User: This site on the tellurite resistance protein TerB, from Bacteroidota, mixes aromatic and charged side chains, so a binder must cover greasy surface while accommodating groups that prefer water.

The target is: MIGFFEHQYLSYKKNHIKNLLALAKVDGHMHEKEEALLYKIGKRYGLKDRQVKELVDSDEKHFMNVPDNHNDRMNLLYDLVLMVYADDVVDKHEIEFCEEAVEQFGMKKELVKWLLEEFHKGTPPPPDEWEEIKRAARENFSIQN

The starting minibinder, 85 residues long and the initial parent, is: DNPDAPETVTEMLQLYYDIAKRDGPLYDELMAAKTPEEKRKTLAKIARAVAKVNEGAGNFFFSLSTENQEELAEVFLEFIEKVEQ

The predicted pose of the binder on its target:
Amino acid sequence: MIGFFEHQYLSYKKNHIKNLLALAKVDGHMHEKEEALLYKIGKRYGLKDRQVKELVDSDEKHFMNVPDNHNDRMNLLYDLVLMVYADDVVDKHEIEFCEEAVEQFGMKKELVKWLLEEFHKGTPPPPDEWEEIKRAARENFSIQN
Amino acid sequence: DNPDAPETVTEMLQLYYDIAKRDGPLYDELMAAKTPEEKRKTLAKIARAVAKVNEGAGNFFFSLSTENQEELAEVFLEFIEKVEQ
């Protein structure tokens, strides 16, 4: 039983990185700063550097695999926005990718601009601020309101 | 920001256990749960508490189907039994 959950846990962690890779490779090329950030995020999610390297080096086609729940969707979006800002130049194709992702989450595209402004204020939101932002996002940007 | 998530499920279950023990009523609720659904719902409360201090570890629980959440709750109860020997 625990071995089954080790496989499930590994798949969960890899899926998060694969979703970020889909953004990072949206125009067919990944920047060095985006790659460096993927390793930091992978470590935060409990992946070893070699496991992240396998994903980065893969020729696998990268599509968004939307998380099943709101919390995972928002935490993915947090890291997507970090990736957008990684090289100091905001790429239109990456913004469009985030907007498509947000619509797949059942949320309004305007959420992306709102989050970009929050992250532009300086450092990324700390954990307690991020919890408030996730709640505000649900309240103000859900499509079915 | 967030601490790094555990690399293994066993380490993750240890974190769940530590958080549940610090919240005495939550641990008592888990030990009193009788049905798979009650166990799953209590483990969900524990996972939410874990997510506040370690997003990767807590959020993993919610990535699972209902059936797998119930099974993980049984695995967690077995883990507790071994740790408390």

Model: All structures here, and all verdicts on whether binding rises, falls or holds, are computed rather than measured.

User: How would binding shift if the binder took on V9L and S63T?

Model: It is predicted to stay about level, so the parent remains. In the binder's first helix, V9 lies against target I2, F5, E6 and Y9, and leucine keeps all but Y9. In helix 4, T63 meets target Y12 as serine did. Both substitutions are conservative, which may explain the tolerance.

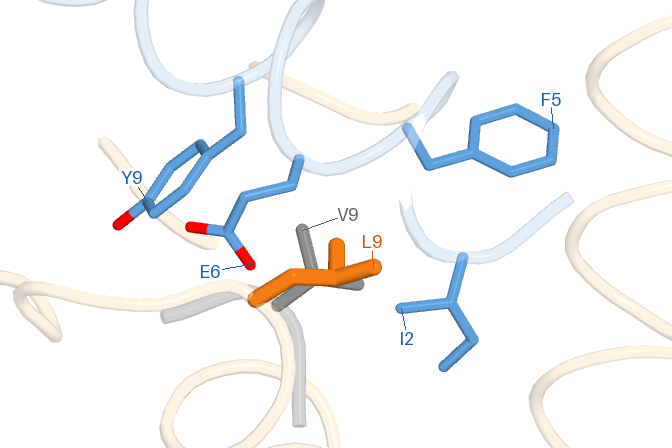
V9L beside target I2, F5, E6 and Y9, with the old side chain gray, the new one orange and target residues blue. Here and below, any dashes link polar atoms that lie close in one sampled model; some don't hold up in repeat predictions, and the text doesn't count them.

User: What happens in the N2L, N68Q candidate?

Model: Predicted binding stays put, and neither is kept. Near the binder's tip, N2 only grazes target R44, and leucine finds no lasting partner. In helix 5, the longer amide of Q68 preserves the contact with target F4.

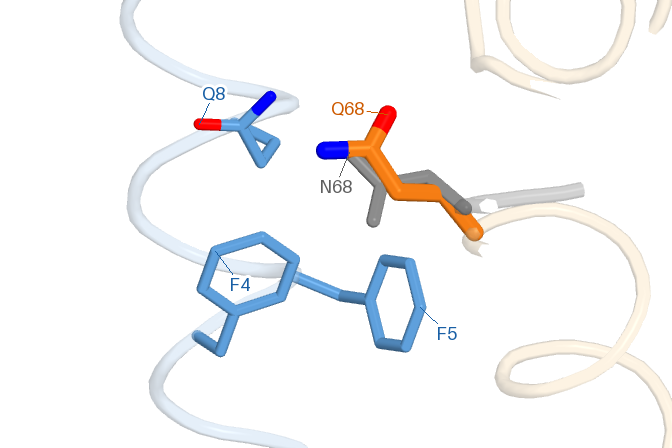
N68Q with target F4, F5 and Q8.

User: Does M12L with F62L retain, exceed or fall short of the parent's binding?

Model: It is expected to retain it, leaving the parent in place. Binder L12, in helix 1, settles against target Y9, which methionine only brushed. In helix 4, L62 gives up a marginal contact with target N69. A few contacts fade elsewhere, apparently at little net cost.

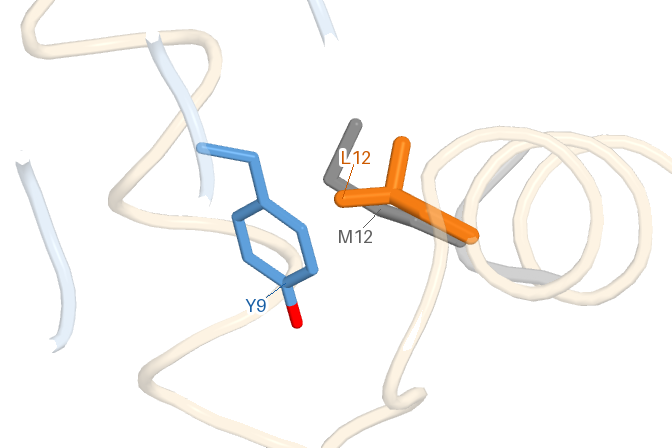
M12L with target Y9.

User: Does V9F weaken or strengthen the grip?

Model: Neither: the modelled grip is essentially unchanged, and the parent stays. Like leucine, the ring contacts target I2, F5 and E6 but loses Y9, while the backbone hydrogen bond to E6 survives. Extra nonpolar bulk fits without an evident benefit.

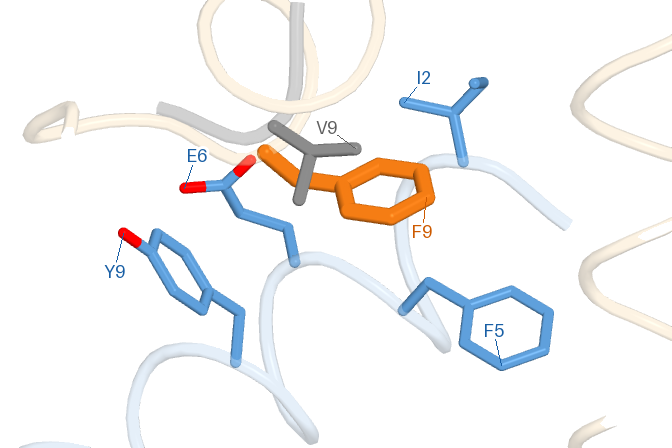
V9F with target I2, F5, E6 and Y9.

User: True or false: D1W with V9N would cost some binding.

Model: True, the predicted loss is large, and both are dropped. Binder position 1 has no stable contact before or after. N9 hydrogen-bonds to the backbone of target I2 and F5 but loses valine's packing with I2 and Y9, and binder D4 and A5 let go of target R44. Burying an amide among greasy groups may be costly, though W1 could share the blame.

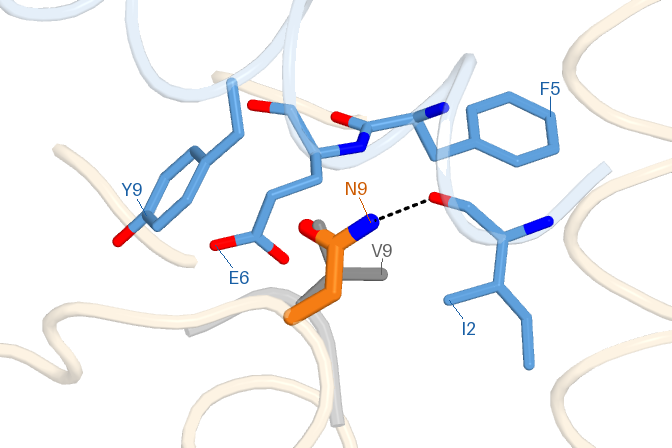
V9N with target I2, F5, E6 and Y9.

User: What consequence do M12W and F60V have?

Model: Computed binding becomes much weaker, so the parent stands. Binder W12 gains packing with target F5 and Y9. In helix 4, F60 spans target Q8, Y9 and Y12, whereas valine misses Q8. Binder D4 and A5 again leave target R44. Losing the broad ring or crowding in a tryptophan could each be responsible.

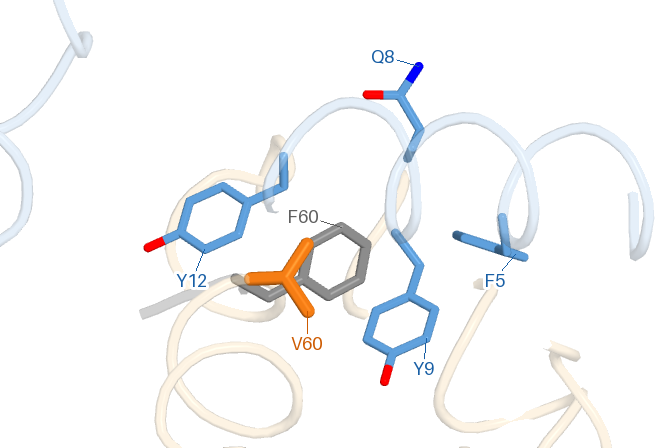
F60V with target F5, Q8, Y9 and Y12.

User: How would binding shift with P3Q and V9K?

Model: It would likely weaken, and neither is kept. Binder Q3 loses proline's faint contact with target R44. K9 retains target F5 and E6 but loses I2 and Y9, and forms no salt bridge with E6. Together with the asparagine candidate, this suggests that binder position 9 prefers a nonpolar group, although neither substitution is tested alone.

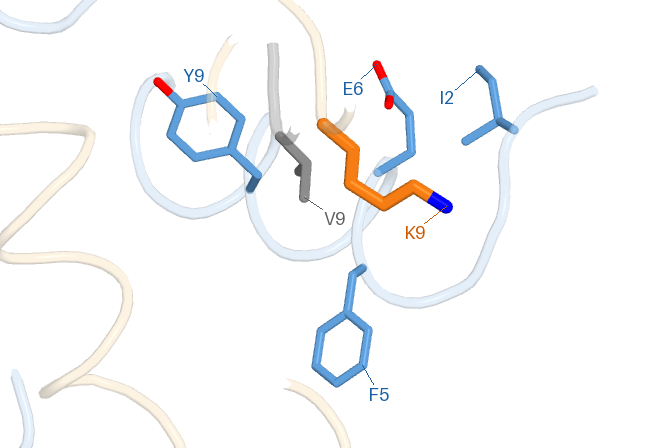
V9K with target I2, F5, E6 and Y9.

User: What happens in the D1S, V9F candidate?

Model: Predicted binding goes up, and this becomes the parent. Binder F9 contacts target I2, F5 and E6 as it does alone, and S1, like the aspartate, has no lasting partner. Elsewhere, binder E55 gains a salt bridge to target K134, while binder N59 loses its hydrogen bond to target N71. Since V9F alone is neutral, D1S or the combination seems to matter, but the local contacts do not show why.

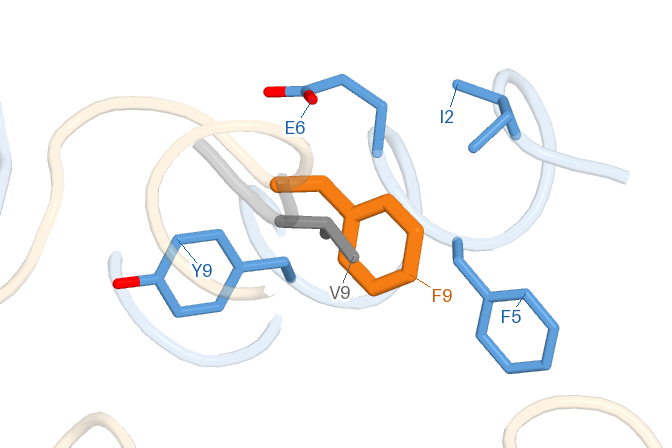
V9F with target I2, F5, E6 and Y9.

User: Does L64I with L72V retain, exceed or fall short of this parent's binding?

Model: It retains it in the predictions, and is not adopted. Both binder leucines rest on target F5. I64, in the loop before helix 5, largely withdraws, while V72, within that helix, stays in touch. Binder N68 moves from target F4 to F5, perhaps compensating.

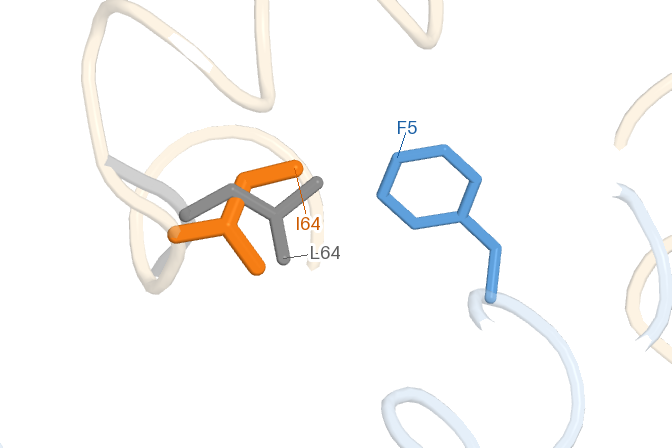
L64I with target F5.

User: Do N68F and L72N weaken or strengthen the grip?

Model: They are predicted to strengthen it, and both enter the parent. Binder F68 reaches target F4 and F5, where asparagine met only F4. N72 keeps leucine's contact with target F5, and binder N59 regains its hydrogen bond to target N71. A ring nestling against two others is a plausible reason, but the pair shares the credit.

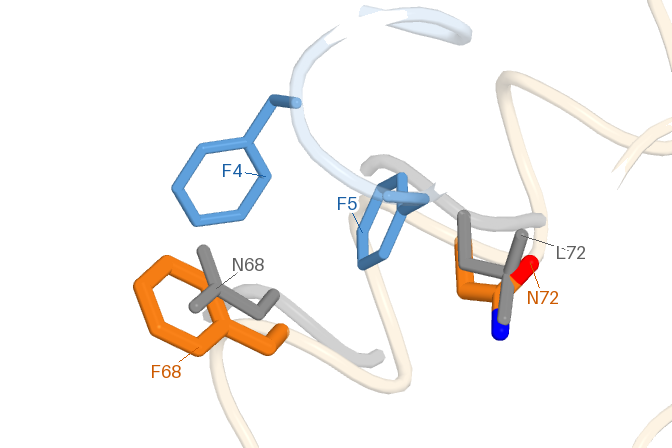
N68F and L72N with target F4 and F5.

User: True or false: P3D with T8D would cost some binding.

Model: True, computed binding drops sharply, and the pair is discarded. In helix 1, binder D3 just reaches target R44, which proline does not in this parent. Binder T8 skims target E6 and Y9, while D8 puts its negative charge near E6. Binder F68 also loses target F5. Repulsion in this pose may contribute, as may replacing the rigid proline.

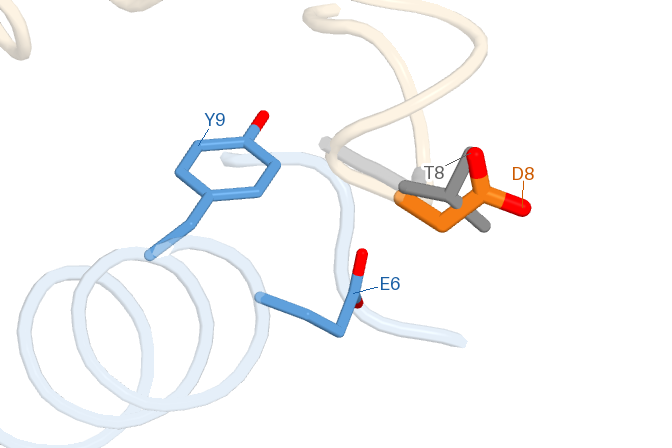
T8D with target E6 and Y9.

User: What consequence do F9W and E71L have?

Model: Modelled binding becomes weaker, so the parent stays. Binder W9 adds target I2 and Y9 to the F5 and E6 that phenylalanine touches in this parent. In helix 5, L71 meets target M1 and F5 as glutamate did. Binder F68, however, loses target F5. Tryptophan may crowd the patch, or the glutamate may matter in ways its contacts do not reveal.

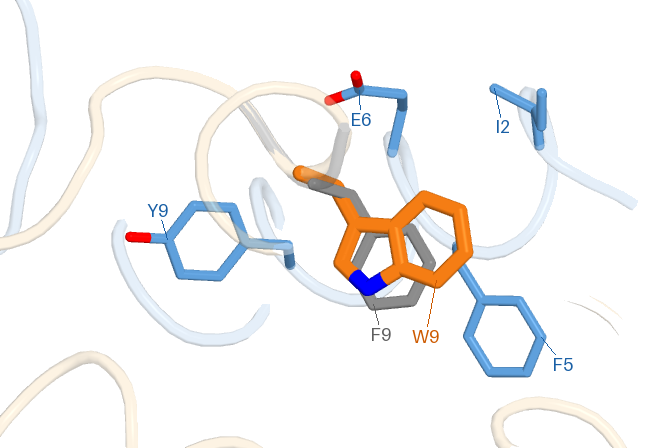
F9W with target I2, F5, E6 and Y9.

User: How would binding shift with A5N and L64F?

Model: It would probably weaken greatly, and neither is kept. In helix 1, binder A5 touches target Y45 and shares a backbone hydrogen bond with target R44. Asparagine trades both for target G46, and binder D4 leaves target K43 and R44. F64 keeps leucine's contact with target F5. New salt bridges elsewhere do not rescue the candidate. Binder position 5 may need to be small, though L64F could also contribute.

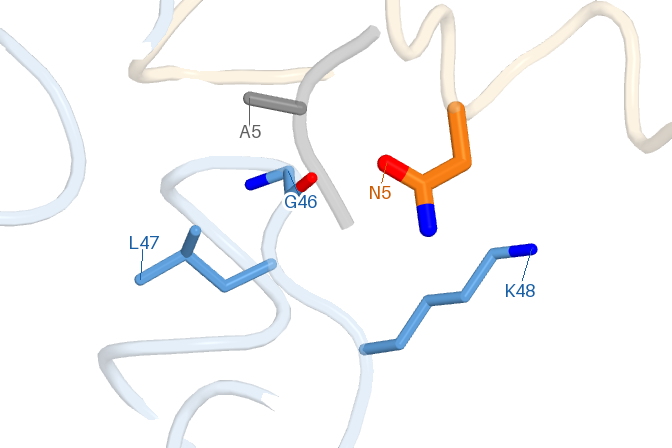
A5N with target G46, L47 and K48, the old binder laid onto the new pose.

User: What happens in the P6N, V75T candidate?

Model: Predicted binding falls a long way, and the parent remains. In helix 1, binder P6 makes a backbone hydrogen bond to target Y9, whereas asparagine only skirts target K13 and G46. In helix 5, T75 keeps target M1 but swaps F5 for I2. Binder D4 and A5 also release target R44. Either a looser first helix or a hydroxyl in a greasy patch could explain the loss.

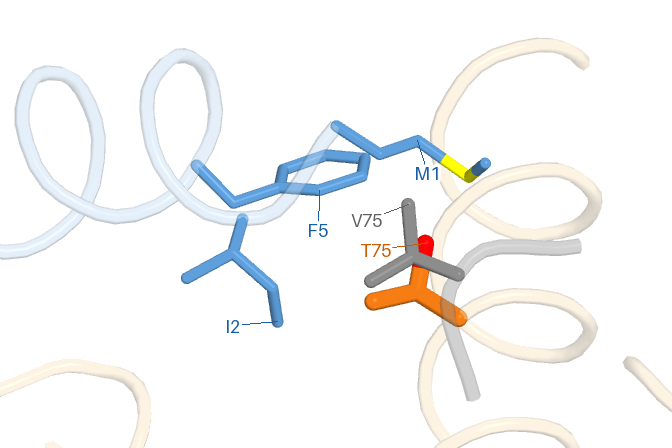
V75T with target M1, I2 and F5.

User: Does T8E with E55P retain, exceed or fall short of the parent's binding?

Model: It is expected to retain it, and is not adopted, although the pose shifts. Unlike threonine, binder E8 forms salt bridges with target K13 and K48 and a hydrogen bond with Q51. In helix 4, binder position 55 leaves target E131 and K134, and the proline lies against target R44 and Y45. Proline can strain a helix, so a gain and a loss may be cancelling.

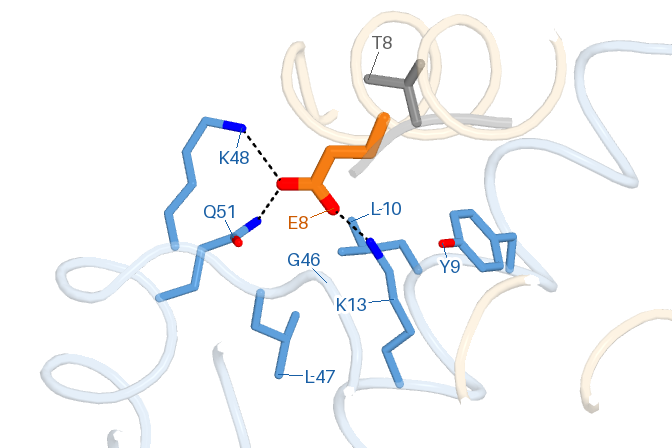
T8E with target Y9, L10, K13, K48 and Q51.

User: Does T8D alone weaken or strengthen the grip?

Model: It strengthens the predicted grip and joins the parent. The pose shifts, and where threonine made only glancing contacts, binder D8 lies against target Y9, bridges to K13 and K48, and hydrogen-bonds to Q51. Binder D4 leaves target K43 and R44 for R50 and Q51, and binder A5 trades target R44 for E6. The carboxylate seems well matched to this basic patch. The earlier loss with T8D therefore points to P3D, at least in that combination.

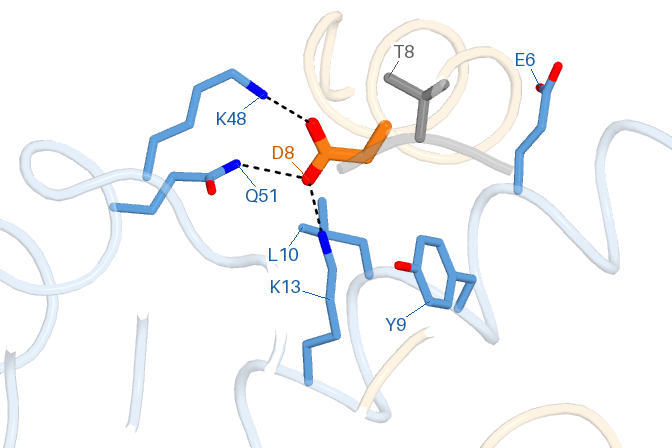
T8D with target E6, Y9, L10, K13, K48 and Q51.

User: True or false: E55F with F60W would cost some binding.

Model: False, predicted binding is retained, and the parent stays. In the shifted pose, binder E55 contacts target R44 and Y45. Phenylalanine keeps that packing and a backbone hydrogen bond to R44, but forfeits the salt bridge to it. Binder W60 preserves contacts with target Q8, Y9 and Y12, adding F5 and a hydrogen bond to Q8. These gains and losses may offset each other.

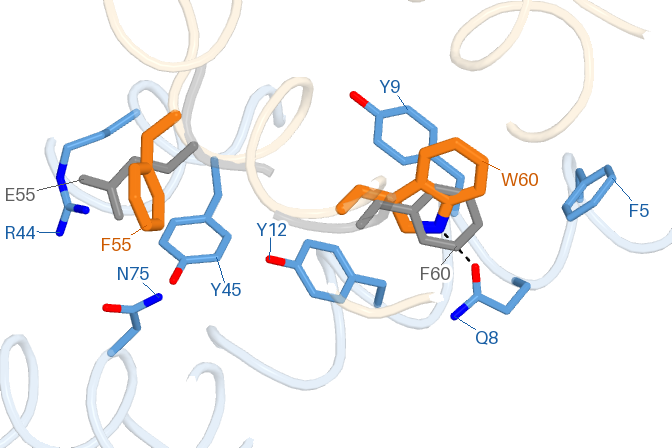
F60W and E55F with target F5, Q8, Y9, Y12, R44 and Y45.

User: Which design comes out best overall?

Model: The one carrying D1S, T8D, V9F, N68F and L72N. It is predicted to bind far better than the start, with a confidently modelled interface.

Its sequence is: SNPDAPEDFTEMLQLYYDIAKRDGPLYDELMAAKTPEEKRKTLAKIARAVAKVNEGAGNFFFSLSTEFQEENAEVFLEFIEKVEQ

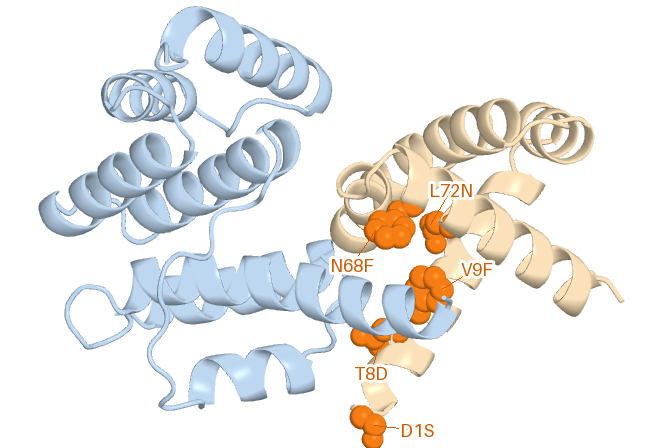
The whole final complex, with the target pale blue, the binder pale orange and side chains differing from the start as orange spheres.

User: What does this target want from a binder?

Model: The predictions favor nonpolar cover for the target's first helix, with acids alongside. Binder F9 and F68, supported by L64 and V75, surround target F5 and reach I2 and F4, while an aromatic ring at binder position 60 spans target Q8, Y9 and Y12. Binder position 9 accepts valine, leucine or phenylalanine, and position 72 need not be greasy.

Aspartate at binder position 8, facing target K13, K48 and Q51, is the only substitution to improve predicted binding alone. Binder D4, E11 and E55 add salt bridges to target R50, K48 and R44, respectively.

The predictions argue against a polar residue or tryptophan at binder position 9, shrinking F60, making V75 polar, and disturbing the start of helix 1 at P3, A5 or P6. Each of those warnings comes from paired substitutions, so they remain tentative.